Student: The target is molbindin, a bacterial protein that binds molybdate and tungstate. Where does the nanobody sit on it?

Target: MNISARNLLSGKVTTVRKGAINSEVELSLDGGETIAAVITNASLEEMGIKEGMEAFALVKAPLVIIAKGNTGLKFSARNVLQGTVKKIAQGSVNAEISIQLQGSGIITSIITKGSVAAMALQEGDQVSAIFKASSVILAVKA

Starting nanobody: QVQLQESGGGLVQAGGSLRLSCAASGSDVSGDVMGWYRQAPGKQREFVAISFRGGTQYAGSVKGRFTISRDNAKNTVYLQMNSLEPEDTAVYYCNVRMDYGNYWGQGTQVTVSA

Co-folded model of the target and the binder:
């Protein structure tokens, strides 16, 4: 796919909640994971998004936060997905973390090498991938 | 507030069938995403099936063997489980996804013997 976003996750639209200006759209991935996206009502109408449609969620990897273990925190971010660290690819300043969801989905996060070290993050760790609904771009087939 | 009550679990031999029911009370859930999840001992809860206004979705491991259905008049979701395998042994939980959060039942045990 010729898109620079590292995360392109396929799902079915299960819920559309229309607000005054924006709408919340929920996708279900093949492992039962739910992704919420907040888009403008104009975009919803223009794209023709309805329950039952196939759609794609795009999320930039630096916008994905990783939490390891029990943080003792509740998050305002609508998306908190459980997974297992599949791969840690270290660069010069940052690391790319691949997280295997329960289904076939893989979500990628980019964090600093300092964060990897501070968290003692390792392949096989159980983690949460956290990102805002407003950071999700929805796509549908043209 | 929504309360969910599962029923229909039990012991069955491999190849057998069971039908699970989940009755919702306290709110009309006909417009909400409802589904089934399961948890085997020592494992994380895993997705089985959901029913929503636009259709259904199944985990790959149960597709073709399990069927989710709804009776909105009874505020109830069902899971028909056919061709059961020992690996299907788990506590099965009903879930409804609402605007204000997820509600879970207490679970019903399904045990599939070889």
């Amino acid at each position: 796919m010729n898109i620079s976003a590292r995360n392109l996750l396929s799902g079915k639209v299960t819920t559309v909640r229309k607000g005054a200006i924006n709408s919340e759209v929920e996708l279900s991935l093949d492992g039962g994971e739910t992704i919420a996206a907040v888009i403008t009502n104009a975009s919803l109408e223009e794209m023709g998004i309805k329950e039952g449609m196939e759609a794609f969620a795009l999320v930039k990897a630096p916008l994905v936060i990783i939490a390891k273990g029990n943080t003792g925190l509740k998050f305002s971010a609508r998306n908190v997905l459980q997974g297992t660290v599949k791969k840690i690819a270290q660069g010069s300043v940052n690391a790319e973390i691949s997280i295997q969801l329960q289904g076939s989905g893989i979500i990628t996060s980019i964090i600093t090498k300092g964060s990897v070290a501070a968290m003692a993050l390792q392949e096989g760790d159980q983690v949460s991938a956290i990102f805002k609904a407003s950071s999700v771009i929805l796509a549908v087939k043209a | 507030q929504v309360q969910l009550q599962e029923s229909g679990g039990g012991l069955v031999q491999a190849g057998g069938s069971l039908r699970l029911s989940c009755a919702a009370s306290g709110s009309d859930v006909s417009g909400d995403v409802m589904g089934w999840y399961r948890q085997a001992p020592g494992k994380q809860r895993e997705f089985v099936a959901i029913s929503f206004r636009g259709g259904t979705q199944y985990a790959g491991s149960v597709k073709g063997r399990f069927t989710i259905s709804r009776d909105n008049a009874k505020n109830t979701v069902y899971l028909q489980m056919n061709s059961l395998e020992p690996e299907d042994t788990a506590v099965y939980y009903c879930n409804v996804r609402m605007d204000y959060g997820n509600y879970w039942g207490q679970g019903t045990q399904v045990t599939v013997s070889a």

Tutor: On a polar patch of strands and adjoining loops, including the target's K12, T14, R17, S28 and E51. Numbering runs sequentially along each chain, not by an antibody scheme. Every structure and outcome here is a computer prediction, not a measurement.

Student: Start with R53→K and G54→D in the binder's CDR2. R53 forms a salt bridge with the target's E51, while G54 only grazes the target's E51 and G52.

Tutor: The pair is predicted to diminish binding sharply, and no reliable pose emerges. Aspartate may crowd or repel E51, though either swap could be responsible.

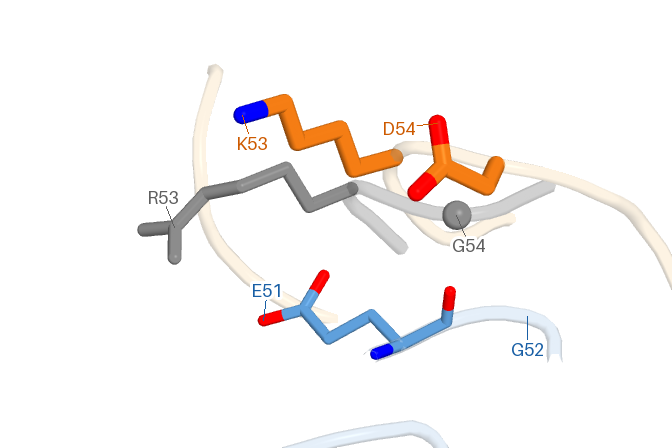
R53→K and G54→D near the target's E51 and G52, with old side chains gray, new ones orange and target residues blue. These views use one predicted model apiece and draw its polar contacts as dashes; the text goes by what most predictions agree on, which may be fewer bonds.

Student: What about R53→E with D99→G? In CDR3, D99 makes a salt bridge to the target's R17.

Tutor: Predicted binding falls steeply from the start, with no trustworthy pose. Both salt bridges are given up, and glutamate would probably face a like charge in E51.

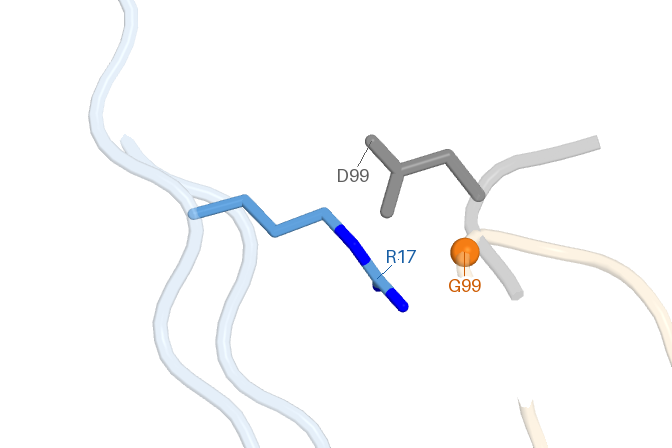
D99→G beside the target's R17.

Student: And R53→K with D99→N, at those same two salt bridges?

Tutor: This mutant is predicted to boost binding and becomes the best design so far. K53 rests against the target's E51, while N99 hydrogen-bonds to and packs against its R17. Neither salt bridge survives, so the contacts don't explain the gain. Since lysine is tolerated here, G54→D looks the likelier problem in the first mutant.

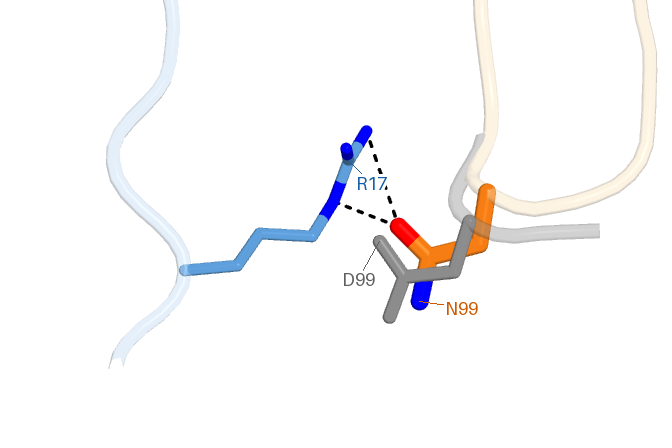
D99→N beside the target's R17.

Student: From there, R97→W and N99→R? R97 pairs with the target's E26 and hydrogen-bonds to its T34, and N99 holds its R17.

Tutor: They are predicted to diminish binding greatly, leaving the pose uncertain. Tryptophan cannot replace the salt bridge, and R99 would bring positive charge toward R17.

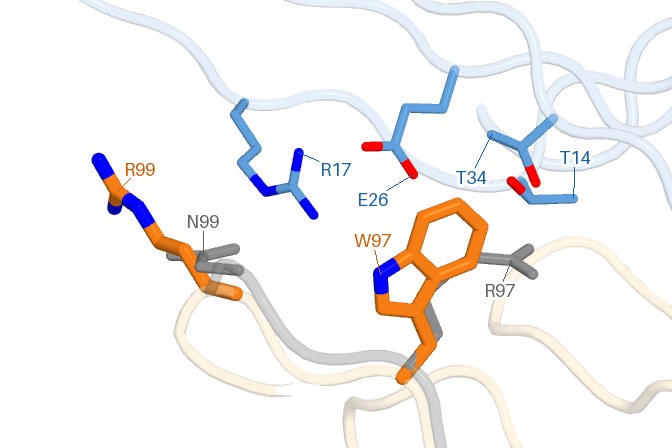
R97→W and N99→R overlaid on the earlier pose, near the target's R17, E26 and T34.

Student: Take I50→Q and N99→W. In CDR2, I50 just brushes the target's T14 and S28, while N99 bonds to its R17.

Tutor: Predicted binding is about unchanged, so neither swap is kept. Q50 gains a hydrogen bond to the target's S28, but the binder's Q57 stops packing there, and W99 lies against R17 without a hydrogen bond. The gains and losses may cancel.

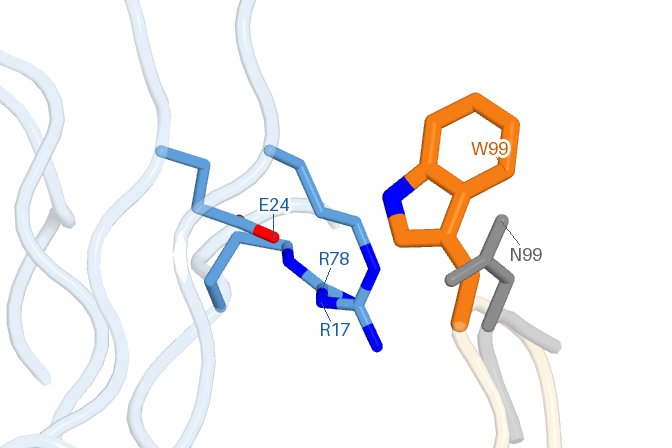
N99→W near the target's R17, E24 and R78.

Student: What of Y100→R and G101→E? Neither CDR3 residue has a lasting contact with the target.

Tutor: Together they are predicted to boost binding, and both carry forward. R100 forms a salt bridge with the target's E24 and packs against its R17 and R78, despite their like charge. E101 makes no lasting contact, and N99 lets go of R17. Reaching E24 plausibly helps, although the swaps aren't separated.

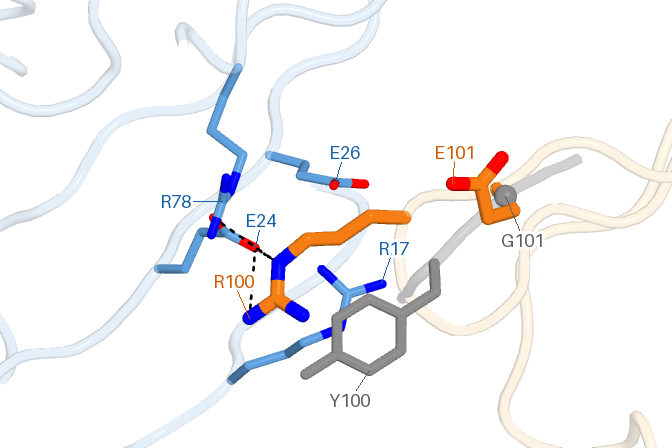
Y100→R and G101→E near the target's R17, E24, E26 and R78, with the old binder overlaid on the new pose.

Student: Now F52→S and R100→N. In CDR2, F52 lies against the target's K12 and T14, and R100 has that bridge to its E24.

Tutor: Compared with the best design so far, predicted binding drops sharply, and no pose is convincing. Serine offers little of the ring's surface, and asparagine cannot form a salt bridge. Either loss could matter.

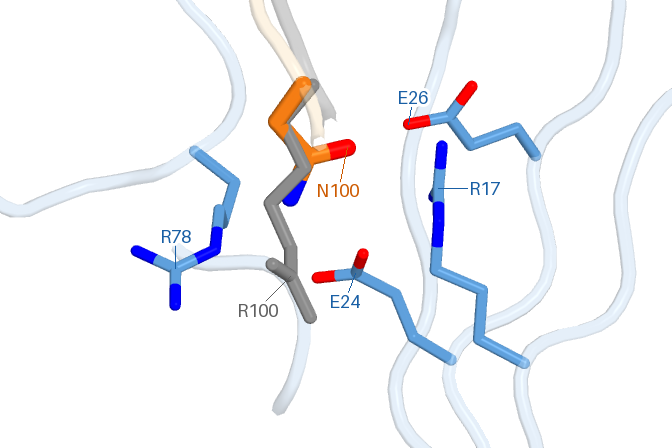
R100→N overlaid on the earlier pose, near the target's R17, E24, E26 and R78.

Student: How about F52→L and K53→L, where F52 covers the target's K12 and T14, and K53 leans on its E51?

Tutor: These are predicted to diminish binding severely, with no dependable pose. Leucine may be a poor substitute for a flat ring, or the positive charge near E51 may be missed.

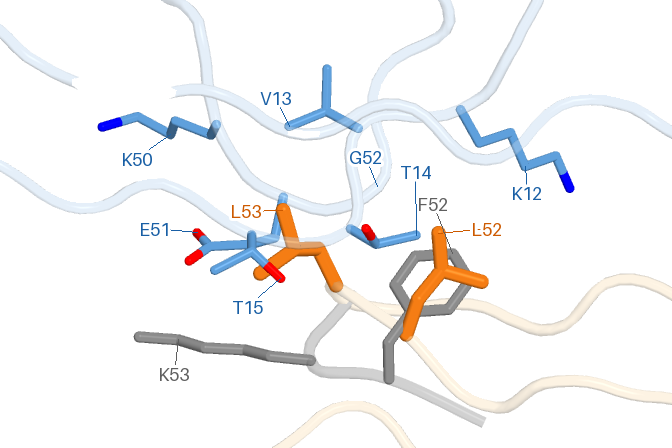
F52→L and K53→L overlaid on the earlier pose, near the target's K12, T14 and E51.

Student: Consider I50→K and R100→S. I50 hardly reaches the target's T14 and S28, and R100 pairs with its E24, close to R17 and R78.

Tutor: The combination is predicted to boost binding, making it the best design so far. K50 packs against the target's S28 and hydrogen-bonds to both S28 and the G32 backbone. S100 hydrogen-bonds to the target's E24, E26 and R78. The binder's Q44 and Q57 also gain hydrogen bonds, to the target's Q126 and S28 backbone respectively. Lysine's reach and serine's neutrality among mixed charges may both contribute.

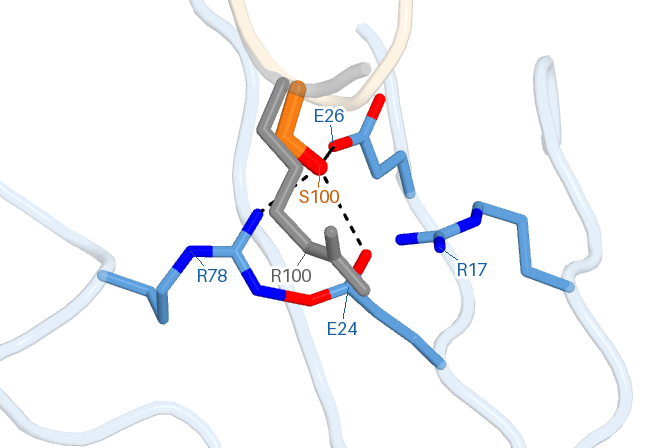
R100→S among the target's R17, E24, E26 and R78.

Student: Then F52→N and G54→N? F52 packs on the target's K12 and T14, and G54 skims its E51 and G52.

Tutor: A large loss of binding is predicted. N52 scarcely reaches T14, while N54 presses against E51 and G52. The binder's K50 and K53 lose their packing, and its R45 loses a backbone hydrogen bond to the target's Q102. Losing the ring while adding bulk at 54 may shift the loop.

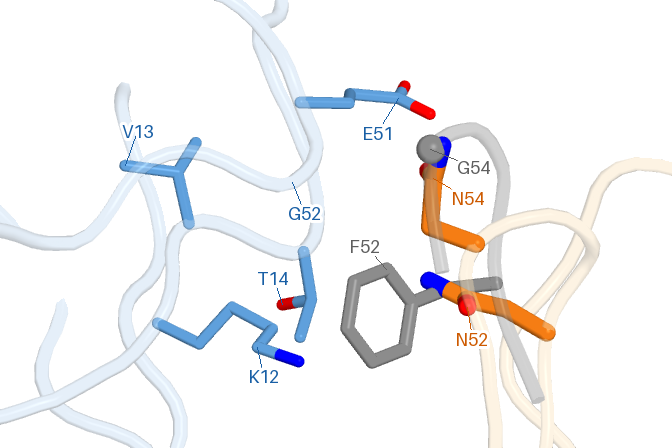
F52→N and G54→N near the target's K12, T14, E51 and G52.

Student: What happens with K50→Y and Q57→N? Both old residues hydrogen-bond to the target's S28. K50 also reaches its G32 backbone, and Q57 the backbone of S28 and L29.

Tutor: They are predicted to diminish binding heavily, and the pose is unresolved. A rigid tyrosine and a shorter amide probably cannot rebuild that network.

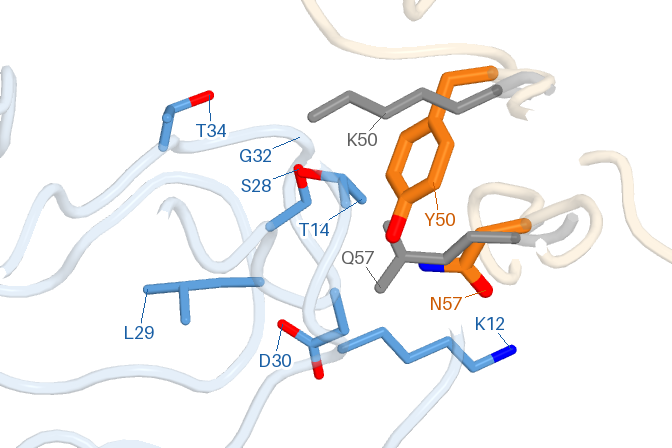
K50→Y and Q57→N near the target's S28, L29 and G32.

Student: And Q57→S with R97→N? Q57 holds the target's S28 and L29, while R97 pairs with its E26, near R78.

Tutor: Predicted binding is much weaker. S57 has no persistent contact, N97 only grazes E26, and the binder's S100 loses its bond to the target's E24. Both replacements seem too short, and asparagine also lacks the charge.

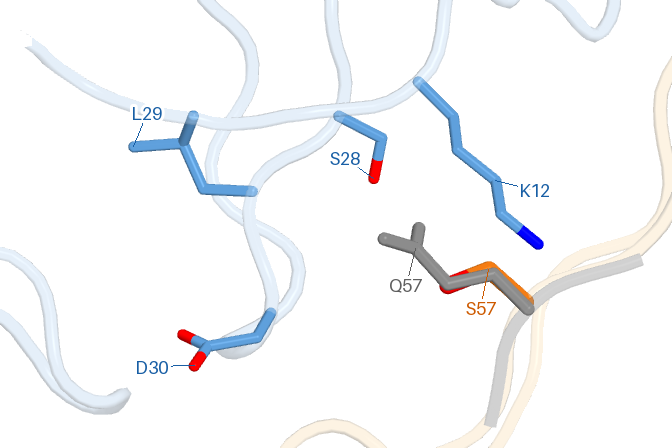
Q57→S near the target's K12, S28, L29 and D30.

Student: Try V33→F and G54→E. V33, in CDR1, rests on the target's T14, and G54 lies just beside its E51 and G52.

Tutor: This is predicted to diminish binding drastically, with no credible pose. Both swaps add bulk where space may be limited, and glutamate brings a like charge toward E51.

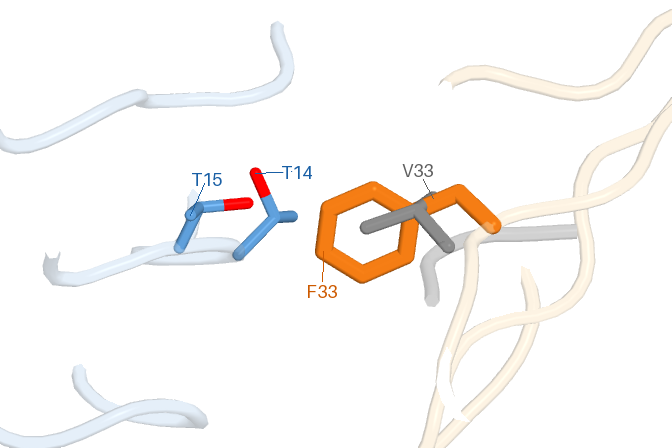
V33→F beside the target's T14 and T15.

Student: What about K50→T and R97→S? K50 bonds to the target's S28 and G32, and R97 to its E26.

Tutor: Binding is predicted to fall a long way, and the binder's placement is doubtful. These small hydroxyl side chains probably cannot span the gaps that lysine and arginine bridge.

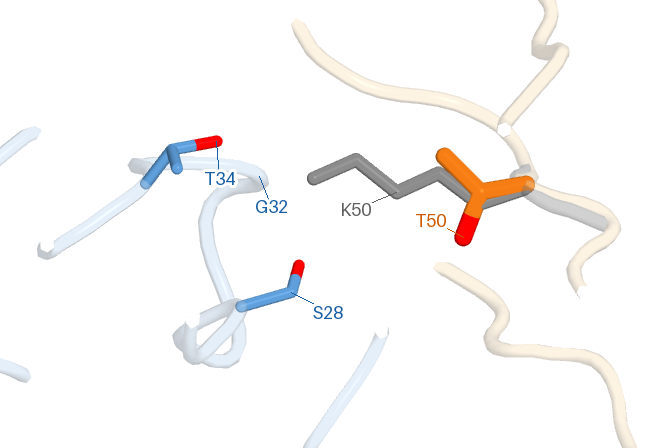
K50→T overlaid on the earlier pose, near the target's S28, G32 and T34.

Student: How do G54→Y and T56→E fare? G54 has only glancing contact with the target's E51 and G52, and T56 makes a backbone hydrogen bond with its K12.

Tutor: They are predicted to diminish binding, though more moderately. Y54 packs against E51 and G52, but E56 makes no stable contact. The binder's V33 and K50 lose their packing, and its R45 loses the bond to the target's Q102. The new ring may gain its contacts by displacing others.

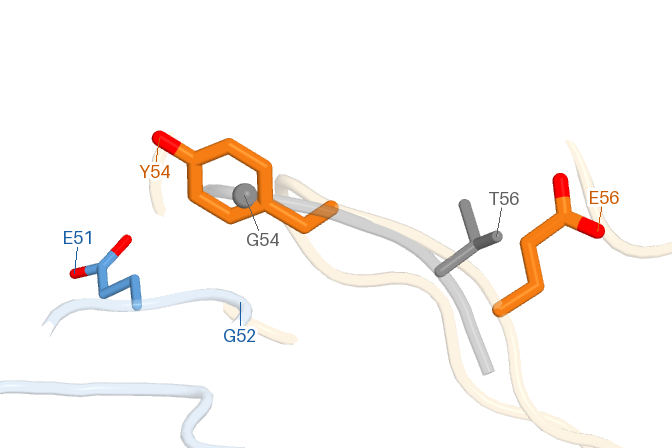
G54→Y and T56→E, with the target's E51 and G52.

Student: And K50→G with R97→S, at the residues holding the target's S28, G32 and E26?

Tutor: A steep drop in binding is predicted, without a reliable pose. Glycine has no side chain to reach S28, and serine gives up the salt bridge. R97→S also appeared alongside K50→T, so it could account for both drops, but it is never tested alone.

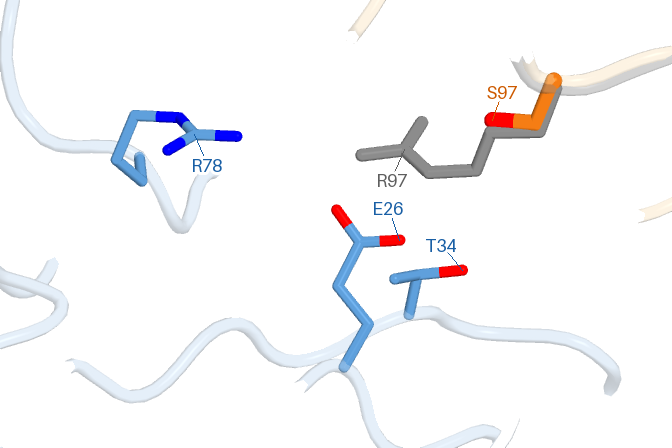
R97→S overlaid on the earlier pose, near the target's E26, T34 and R78.

Student: What about V33→L and G54→H? V33 packs on the target's T14, and G54 lightly touches its E51 and G52.

Tutor: The pair is predicted to diminish binding substantially. L33 still meets T14, H54 packs against E51 with a backbone hydrogen bond, and the binder's F52 gains contact with the target's G52. However, K53 loses E51. The contacts alone don't explain so large a drop.

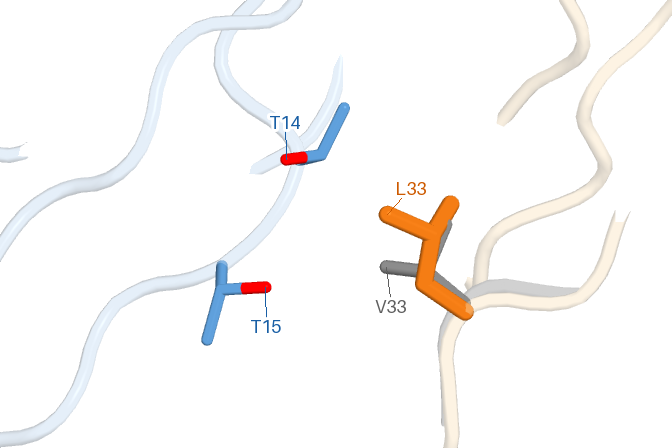
V33→L beside the target's T14 and T15.

Student: Which design comes out best overall?

Tutor: The one carrying I50→K, R53→K, D99→N, Y100→S and G101→E. It is predicted to bind far better than the start, and its interface is modelled with confidence.

Final nanobody: QVQLQESGGGLVQAGGSLRLSCAASGSDVSGDVMGWYRQAPGKQREFVAKSFKGGTQYAGSVKGRFTISRDNAKNTVYLQMNSLEPEDTAVYYCNVRMNSENYWGQGTQVTVSA

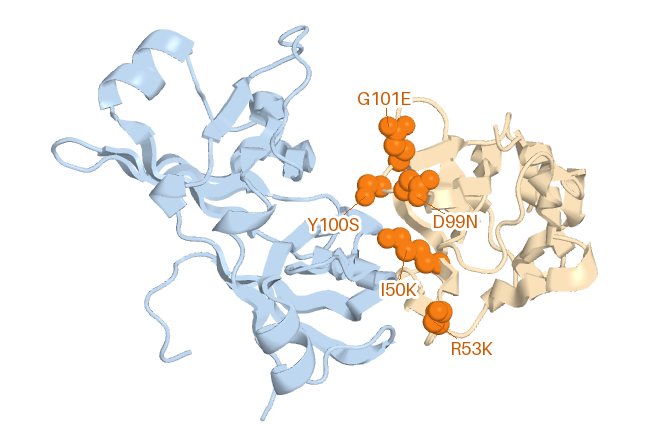
The final complex, with the target pale blue, the binder pale orange and side chains that differ from the start as orange spheres.

Student: So what does this target want from a binder?

Tutor: The predictions favor long polar side chains, K50 and Q57, around the target's S28 and the nearby backbone. They favor an aromatic F52 over the target's K12 and T14, a compact V33 against its T14, and a positive K53 beside its E51. In CDR3, they favor R97 paired with the target's E26, and a small, neutral S100 bonding to its E24, E26 and R78. The binder's Q44, R45, F47 and T56 add supporting contacts, while N99 and E101 end up with no lasting ones.

The predictions argue against shortening 50, 57 or 97, removing the ring at 52, or enlarging 33. They also favor keeping glycine at 54, since every mutant with a side chain there fares worse, even when it adds contacts. All swaps come in pairs, so these preferences for single positions remain inferences.